# Variants of a minibinder against a Pim-1-like kinase

The target was serine/threonine-protein kinase pim-1-like, from Passeriformes.

Target sequence: MLLPQPDGASAPLEVVLLAKVSTGFPGVVQLLEWLELPNCIVMVLERPEQCQDLHRFIRARRFLPEEVTRELFRQVLEAVRRCTSCGVLHRDIKPENILVDLDTGQAKLIDFGCGTYLQDTV

Starting binder sequence: GKRPFMITITFIEEVDMSRKELKQAVKEFMKSRGIDLENYVEDAKVKVRGSNKPPVEFTTEELKQ

The predicted pose of the binder on its target:
């Protein structure tokens, strides 16, 4: 009798989650290509020409105007709603994981390495 | 015009590849997918999940070599 093979050998979870939520939505960085090597995952991501993660964006300014803060917060919530609508939980929402397009002000989620599928417990 | 992109490499366990081996793996990946190195790559970073090691970074010029 052969032993069962391990499940999940195809695509890494991070890649699957990112691909599900990023397609056609500006609030998540677009996954372009990926490669799995024996000990690592390589991802090629679309990037705005001028961008900065939100942590560095805030640190570069002494004061962030309320209107800018509110708009960024709104966009992050919209991105979270996109994840939920795709059955995805990011689970690591923090300024370091939010990329800001400096030309448009668009916030984009990055790094789904802690993410998981949304589960219906009802 | 060229479209910038970033490359993120996330190791699942202890890194057992030299910088040279990592560079070659990235180059072979890009070549196999038809990604032309004329595209700008600015944020190619290599990280190990759960490790305190600093990221390994490659510039577009290094990847063209």
């Amino acid at each position: 009798m052969l032993l069962p093979q391990p499940d999940g050998a195809s695509a890494p979870l991070e890649v699957v989650l990112l691909a599900k939520v990023s397609t056609g939505f500006p609030g998540v960085v677009q996954l372009l290509e990926w490669l799995e090597l024996p000990n690592c995952i390589v991802m090629v991501l679309e990037r705005p020409e001028q961008c900065q993660d939100l942590h560095r964006f805030i640190r570069a300014r002494r004061f962030l105007p309320e209107e800018v803060t509110r708009e960024l917060f709104r966009q992050v919530l919209e991105a979270v709603r996109r994840c939920t609508s795709c059955g995805v939980l990011h689970r690591d929402i923090k300024p370091e994981n939010i990329l800001v397009d400096l030309d448009t002000g668009q916030a984009k989620l990055i790094d789904f390495g802690c993410g998981t599928y949304l589960q219906d417990t009802v | 015009g060229k479209r910038p992109f970033m490359i993120t490499i996330t190791f699942i366990e202890e890194v057992d590849m030299s910088r040279k081996e990592l560079k070659q793996a990235v180059k072979e990946f890009m070549k196999s997918r038809g990604i032309d190195l004329e595209n700008y790559v600015e944020d190619a970073k290599v990280k190990v999940r759960g490790s305190n090691k600093p990221p390994v970074e490659f510039t577009t010029e290094e990847l063209k070599q």

All structures and outcomes below were predicted by a model, and none was verified by experiment.

1. In silico, the affinity of the binder's Ile9 to Val variant was on par with the starting sequence, which remained the parent. Either side chain, on the binder's first strand, rested against target Cys40 and Val42, so isoleucine's extra carbon apparently added little.

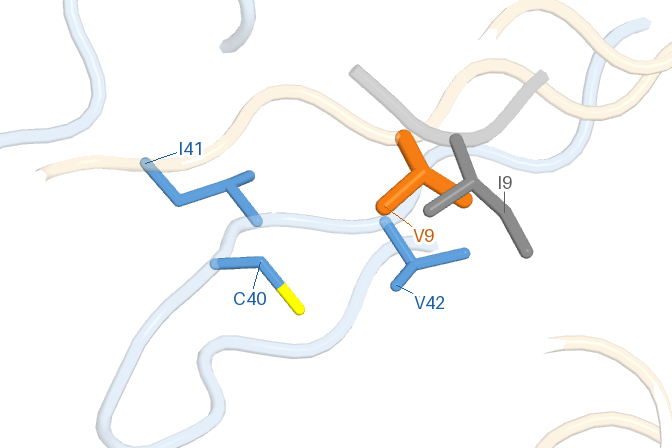
Ile9 to Val near target Cys40, Ile41 and Val42, with the old side chain gray, the new one orange and target residues blue. Each close-up shows one of several predicted models, with close polar atoms joined by dashes; the text counts only contacts that most of the models share.

2. For Ile12 to Tyr, the model expected binding to rise. In the loop after the first strand, isoleucine had touched target Ile41 and formed a backbone hydrogen bond with target Asn39. Tyrosine kept these, hydrogen-bonded to target Glu36 and spread across target Pro38, Asn39 and Cys40. This broader coverage probably outweighed a lost contact between binder Ile7 and target Val44. Tyr12 entered the parent sequence.

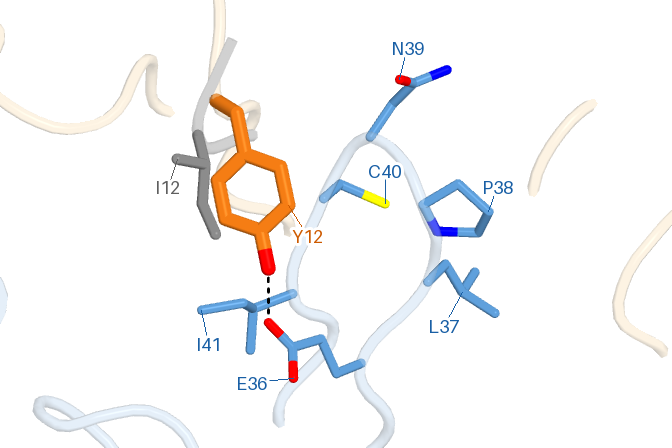
Ile12 to Tyr beside target Glu36 through Ile41.

3. Tyr12 to Arg with Lys45 to Gln amounted to a neutral change in predicted binding, and neither swap was kept. Arginine gave up much of the ring's packing but formed a salt bridge with target Glu36, possibly an even trade. On the second strand, binder Lys45 had only grazed target Ile110, whereas glutamine lay against target Arg47.

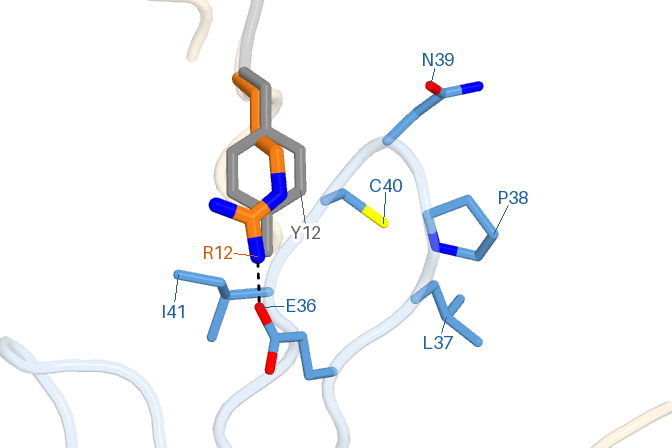
Tyr12 to Arg beside target Glu36 through Ile41.

4. With Arg3 to Lys, Thr8 to Leu and Tyr12 to Phe, modelled affinity did not depart from that of the parent sequence, which was retained. Binder Lys3 lost arginine's salt bridge to target Glu46, while Leu8 added hydrophobic contact with target Met43 and Leu45. Binder Phe12 packed as tyrosine had but, lacking the hydroxyl, made no hydrogen bond to target Glu36. Gains and losses may have cancelled.

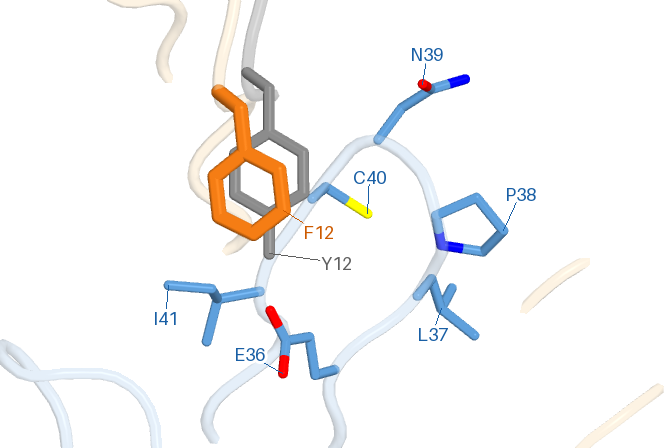
Tyr12 to Phe beside target Glu36 through Ile41.

5. What Arg3 to Ile produced in the model was essentially unaltered binding. This first-strand position lost its salt bridge to target Glu46 and found no lasting contact in exchange, suggesting that the charge pair was dispensable. The swap was not carried forward.

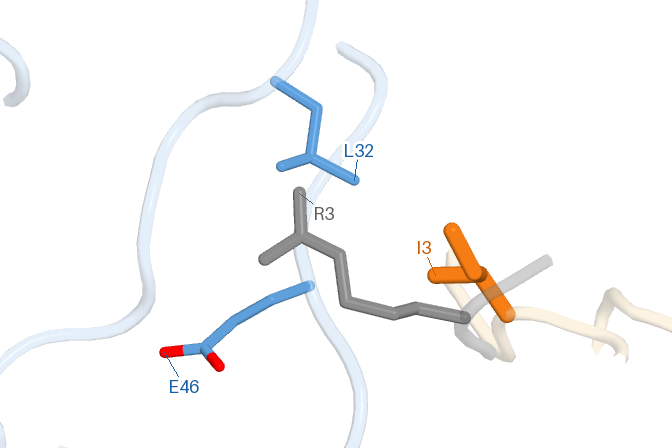
Arg3 to Ile near target Leu32 and Glu46.

6. Computed binding for Phe5 to Leu with Thr10 to Pro was weaker, and the parent sequence stood. Binder Phe5 had contacted target Val44 and Arg47, and Thr10 had paired its backbone with target Ile41. The variant could not be placed reliably, so its contacts were unknown. Proline lacks an amide hydrogen and suits strands poorly, making it the likelier cause.

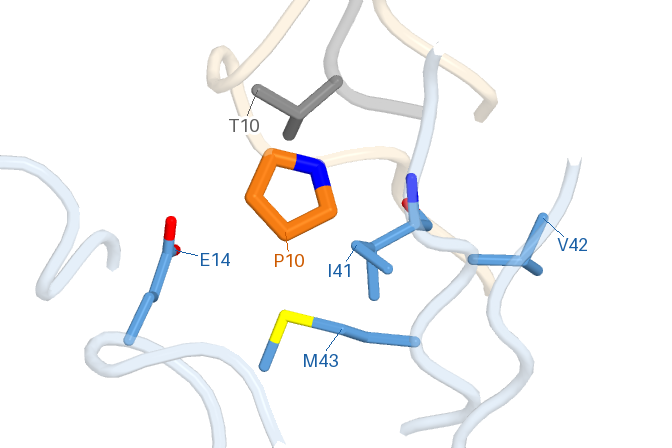
Thr10 to Pro near target Glu14, Ile41, Val42 and Met43.

7. In silico, the variant combining Phe5 to Leu and Ala25 to Met improved in affinity and became the parent sequence. Leucine preserved the contacts with target Val44 and Arg47, while Met25, in the binder's first helix, made no persistent target contact. Elsewhere, binder Pro4 gained packing against target Pro48, and binder Phe29 against target Val44. The binder may have settled differently, though neither swap could be credited alone. Leucine's acceptance here also pointed to proline as the previous variant's problem.

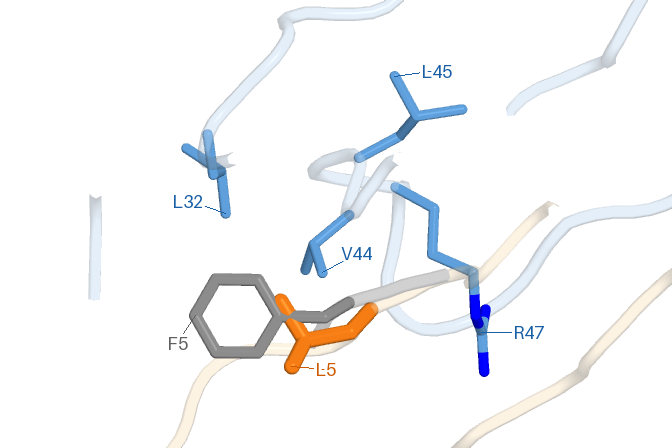
Phe5 to Leu near target Leu32, Val44, Leu45 and Arg47.

8. For Thr8 to Glu, the model expected binding to hold. The backbone hydrogen bond to target Met43 survived, although the new carboxylate sat near the like charge of target Glu14. Any repulsion seemed tolerable, but the parent sequence kept threonine.

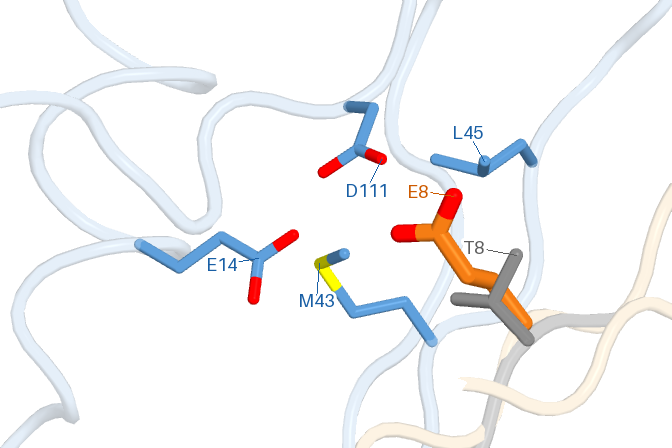
Thr8 to Glu near target Glu14, Met43, Leu45 and Asp111.

9. Arg49 to Gly was a predicted setback and was dropped. This binder loop arginine had only brushed target Glu14, Ile41 and Gly113, and glycine made no lasting contact. Such faint contacts did not explain the decline well. Losing positive charge near target Glu14, or loosening the loop, might have contributed.

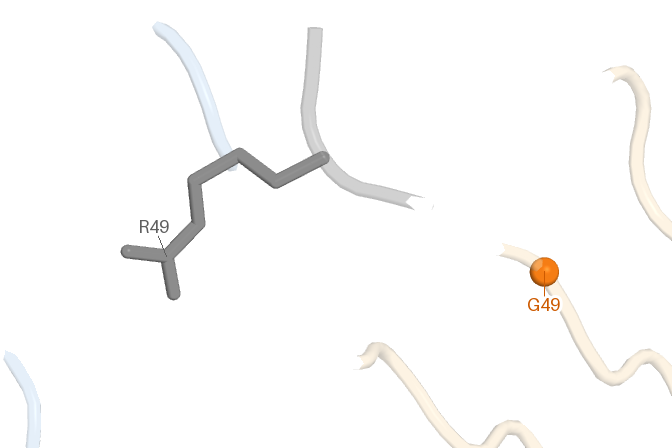
Arg49 to Gly, with the old binder laid onto the new pose and no target residue close enough to draw.

10. With Phe11 to Ser, modelled affinity declined from the parent sequence, which was kept. At the end of the first strand, the ring had rested on target Asn39 and Cys40, which the small, polar serine scarcely reached. Binder Val41 also lost its backbone hydrogen bond to target Arg47. A new salt bridge from binder Glu42 to that arginine apparently could not make up for these losses.

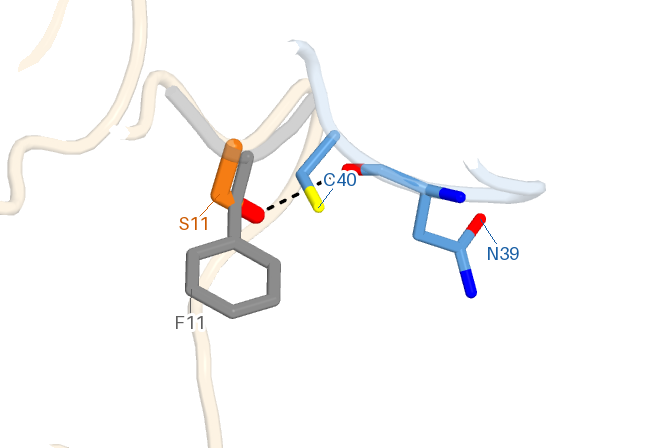
Phe11 to Ser beside target Asn39 and Cys40.

11. What Thr8 to Glu, Lys47 to Ser and Pro54 to Thr produced together was weaker predicted binding, so none was adopted. On the binder's second strand, Ser47 lost lysine's salt bridge to target Asp111. Binder Glu8 touched target Leu45 but lay near both target Glu14 and Asp111, while binder loop position 54 made no stable contact either way. Since Glu8 alone had been neutral, the cost probably came from the other swaps, perhaps from removing a positive charge among crowded acids.

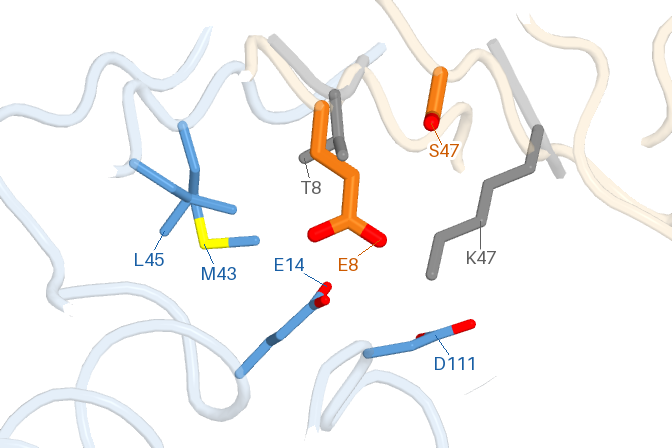
Thr8 to Glu and Lys47 to Ser near target Glu14, Met43, Leu45 and Asp111.

12. Computed binding for Ile7 to Met, Phe11 to Ser and Glu42 to Asp was far weaker, and the variant was set aside. Binder Met7 gained packing against target Val42 and Val44, and binder Asp42 formed a salt bridge with target Arg47. However, Ser11 again gave up the ring's contacts, and binder Pro4, Phe29 and Arg33 lost hold of target Pro48, Val44 and Glu33, respectively. Serine, already unfavorable alone, likely explained part of the drop.

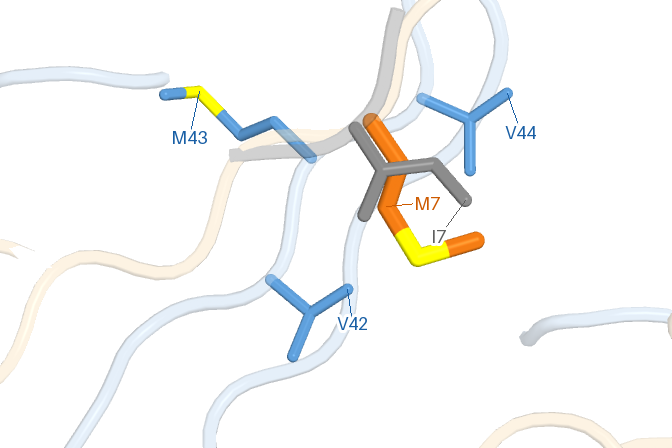
Ile7 to Met beside target Val42, Met43 and Val44.

13. In silico, affinity with Arg3 to Trp, Pro4 to Ala and Glu42 to Asp improved over the parent sequence, and all three swaps were carried forward. Tryptophan lay against target Glu46, whereas the parent's arginine had touched target Leu32. Alanine kept the backbone bond to target Arg47 but shed proline's packing with target Pro48 and Glu49. Binder Lys2 now paired its backbone with target Glu49, which binder Val41 also touched, although Leu5 lost its bond to target Arg47. Binder position 42 stayed marginal. Longer strand pairing was a plausible source of the gain.

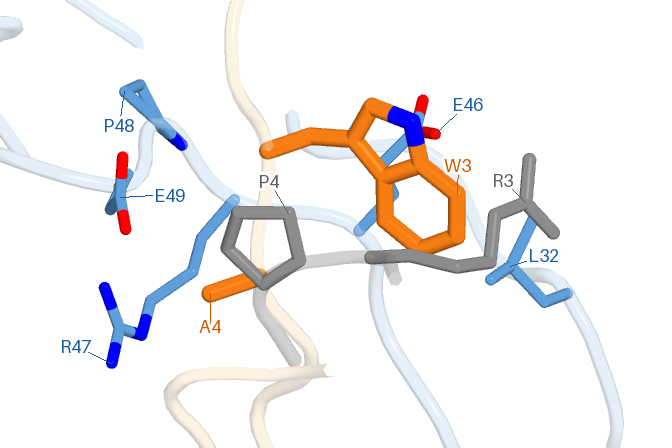
Pro4 to Ala and Arg3 to Trp near target Leu32 and Glu46 through Glu49.

14. For Phe11 to His with Glu57 to Ala, the model expected binding to fall sharply, and the parent sequence stayed. The more polar histidine still touched target Cys40 but no longer target Asn39. Alanine removed a salt bridge from the binder's third strand to target Arg56, and the bridge between binder Asp43 and target Arg47 also vanished. Both packing and charge pairing may have mattered.

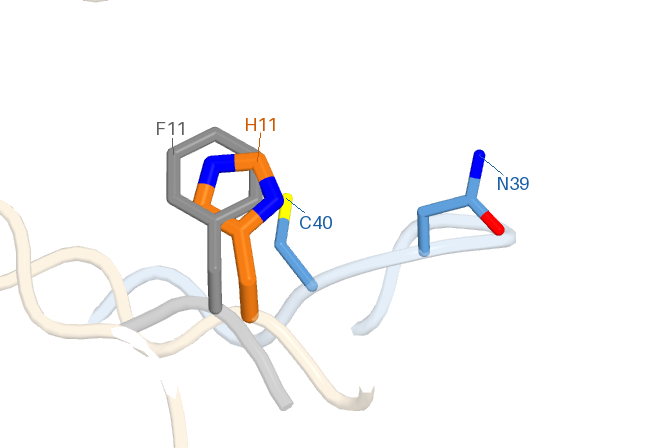
Phe11 to His beside target Asn39 and Cys40.

15. Ala4 to Leu, Arg33 to Asn and Arg49 to Asp added up to a large predicted setback and were discarded. Leucine gained contact with target Glu49, but binder Asn33 lost the helix's salt bridge to target Glu33. In this parent, binder Arg49 had formed a salt bridge with target Glu14 and a hydrogen bond to the backbone of target Gly113, and aspartate did neither. Together with the glycine result, this suggested that the loop arginine was valuable.

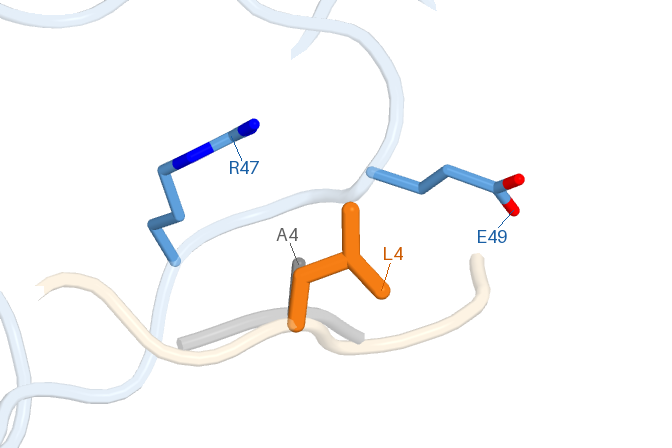
Ala4 to Leu near target Arg47 and Glu49.

16. What Ala4 to Leu, Ile7 to Arg and Phe29 to Met produced was much weaker predicted binding, leaving the parent sequence unchanged. Binder Ala4 had paired with target Arg47, Ile7 had skimmed target Val42 and Met43, and Phe29 had covered target Val42 and Val44. The model found no dependable arrangement for the variant. Placing a charge by this hydrophobic patch while removing an aromatic ring was one possible cause.

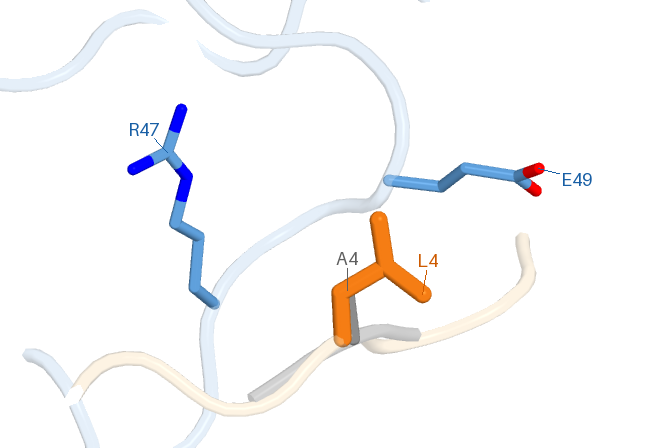
Ala4 to Leu, shown with target Arg47 and Glu49.

17. Computed binding for Trp3 to His, Ala4 to Ile and Tyr12 to Trp was weaker, so the swaps were left behind. Histidine hydrogen-bonded to target Glu46 in place of packing against it, and isoleucine reached target Glu49, but binder Lys2 and Val41 lost their contacts with that residue. Binder Trp12 touched target Pro12 yet lacked tyrosine's hydrogen bond to target Glu36. Either end of the strand could have been responsible.

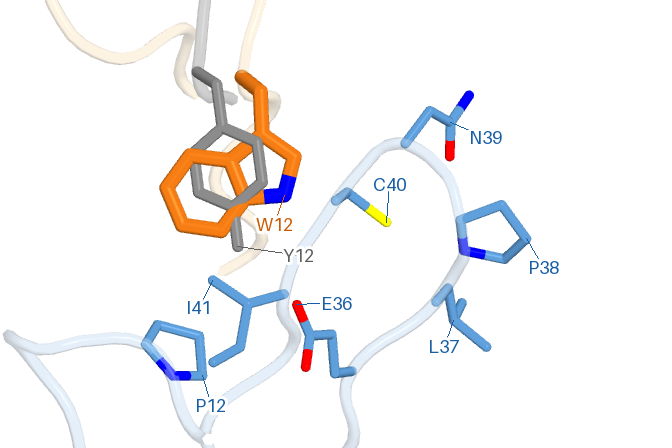
Tyr12 to Trp near target Pro12 and Glu36 through Ile41.

18. In silico, the variant with Ile9 to Trp, Thr10 to Val and Arg33 to His gained affinity and replaced the parent sequence. Tryptophan stayed against target Val42 but left target Cys40, and valine, a good strand former, kept the backbone bond to target Ile41. Histidine traded the salt bridge with target Glu33 for packing against target Leu2 and Leu3. Binder Thr8 gained contact with target Met43, while binder Phe29 lost target Val44. The new nonpolar contacts may have helped, but no swap was tested alone.

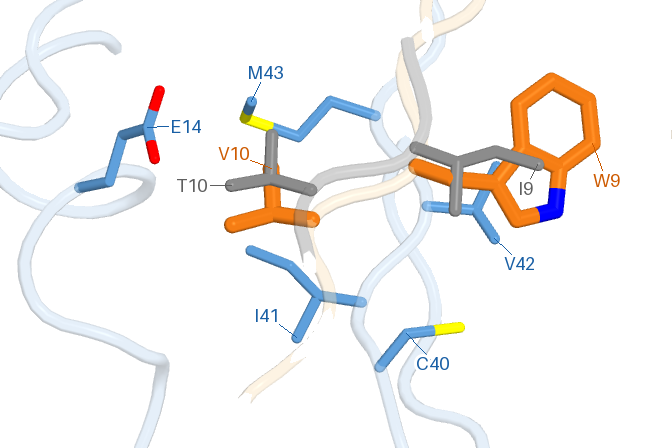
Thr10 to Val and Ile9 to Trp near target Glu14 and Cys40 through Met43.

19. For Ala4 to Pro, Val10 to Thr and Tyr12 to Pro, the model expected binding to fall steeply, and none was kept. The old residues had made backbone hydrogen bonds with target Arg47, Ile41 and Asn39, respectively, and the variant had no trustworthy bound structure. Binder Pro4 and Thr10 had been accommodated in earlier parents, so suspicion fell on Pro12, which removed both the ring and a backbone amide hydrogen.

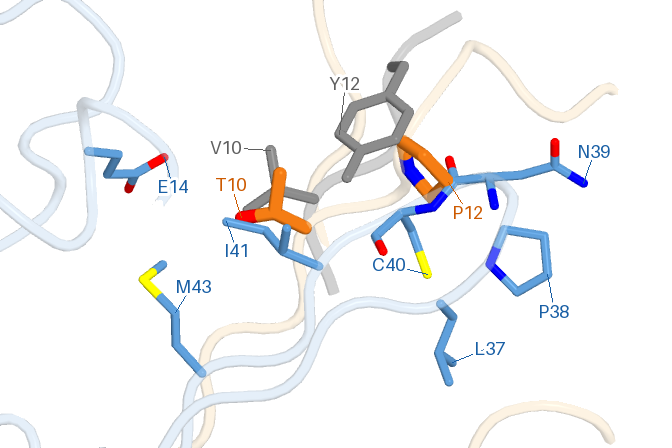
Tyr12 to Pro and Val10 to Thr, with the variant laid onto the earlier design's pose, near target Glu14, Leu37 through Ile41, and Met43.

The best design overall was variant 18, predicted to bind far better than the start. It carried Trp3, Ala4, Leu5, Trp9, Val10, Tyr12, Met25, His33 and Asp42.

Final binder sequence: GKWALMITWVFYEEVDMSRKELKQMVKEFMKSHGIDLENYVDDAKVKVRGSNKPPVEFTTEELKQ

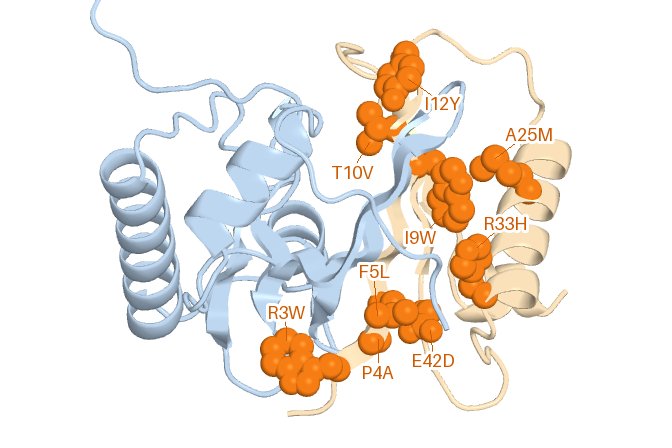
The final complex, with the target pale blue, the binder pale orange and side chains that differ from the start as orange spheres.

The predictions favored a binder whose backbone paired along target Asn39 to Glu49, through binder positions 2, 4, 6, 8, 10 and 12. At one end, they favored Phe11 against target Asn39 and Cys40, and Tyr12 reaching target Glu36, though Phe or Arg at binder position 12 held level alongside other swaps. At the other end, binder Trp3 and Ala4 accompanied the longer pairing. Hydrophobic side chains at binder positions 5, 7, 9 and 29 covered target Val42 and Val44, with position 9 accepting a range of sizes, while binder His33 met target Leu2 and Leu3.

For charge, the model favored keeping binder Lys47 and Arg49 for the acidic patch at target Glu14 and Asp111, and binder Asp43 opposite target Arg47. It disfavored a small polar residue at binder position 11 and the loss of binder Arg49. On the less direct evidence of combined swaps, it also disfavored a charge at binder position 7 and proline at 10 or 12.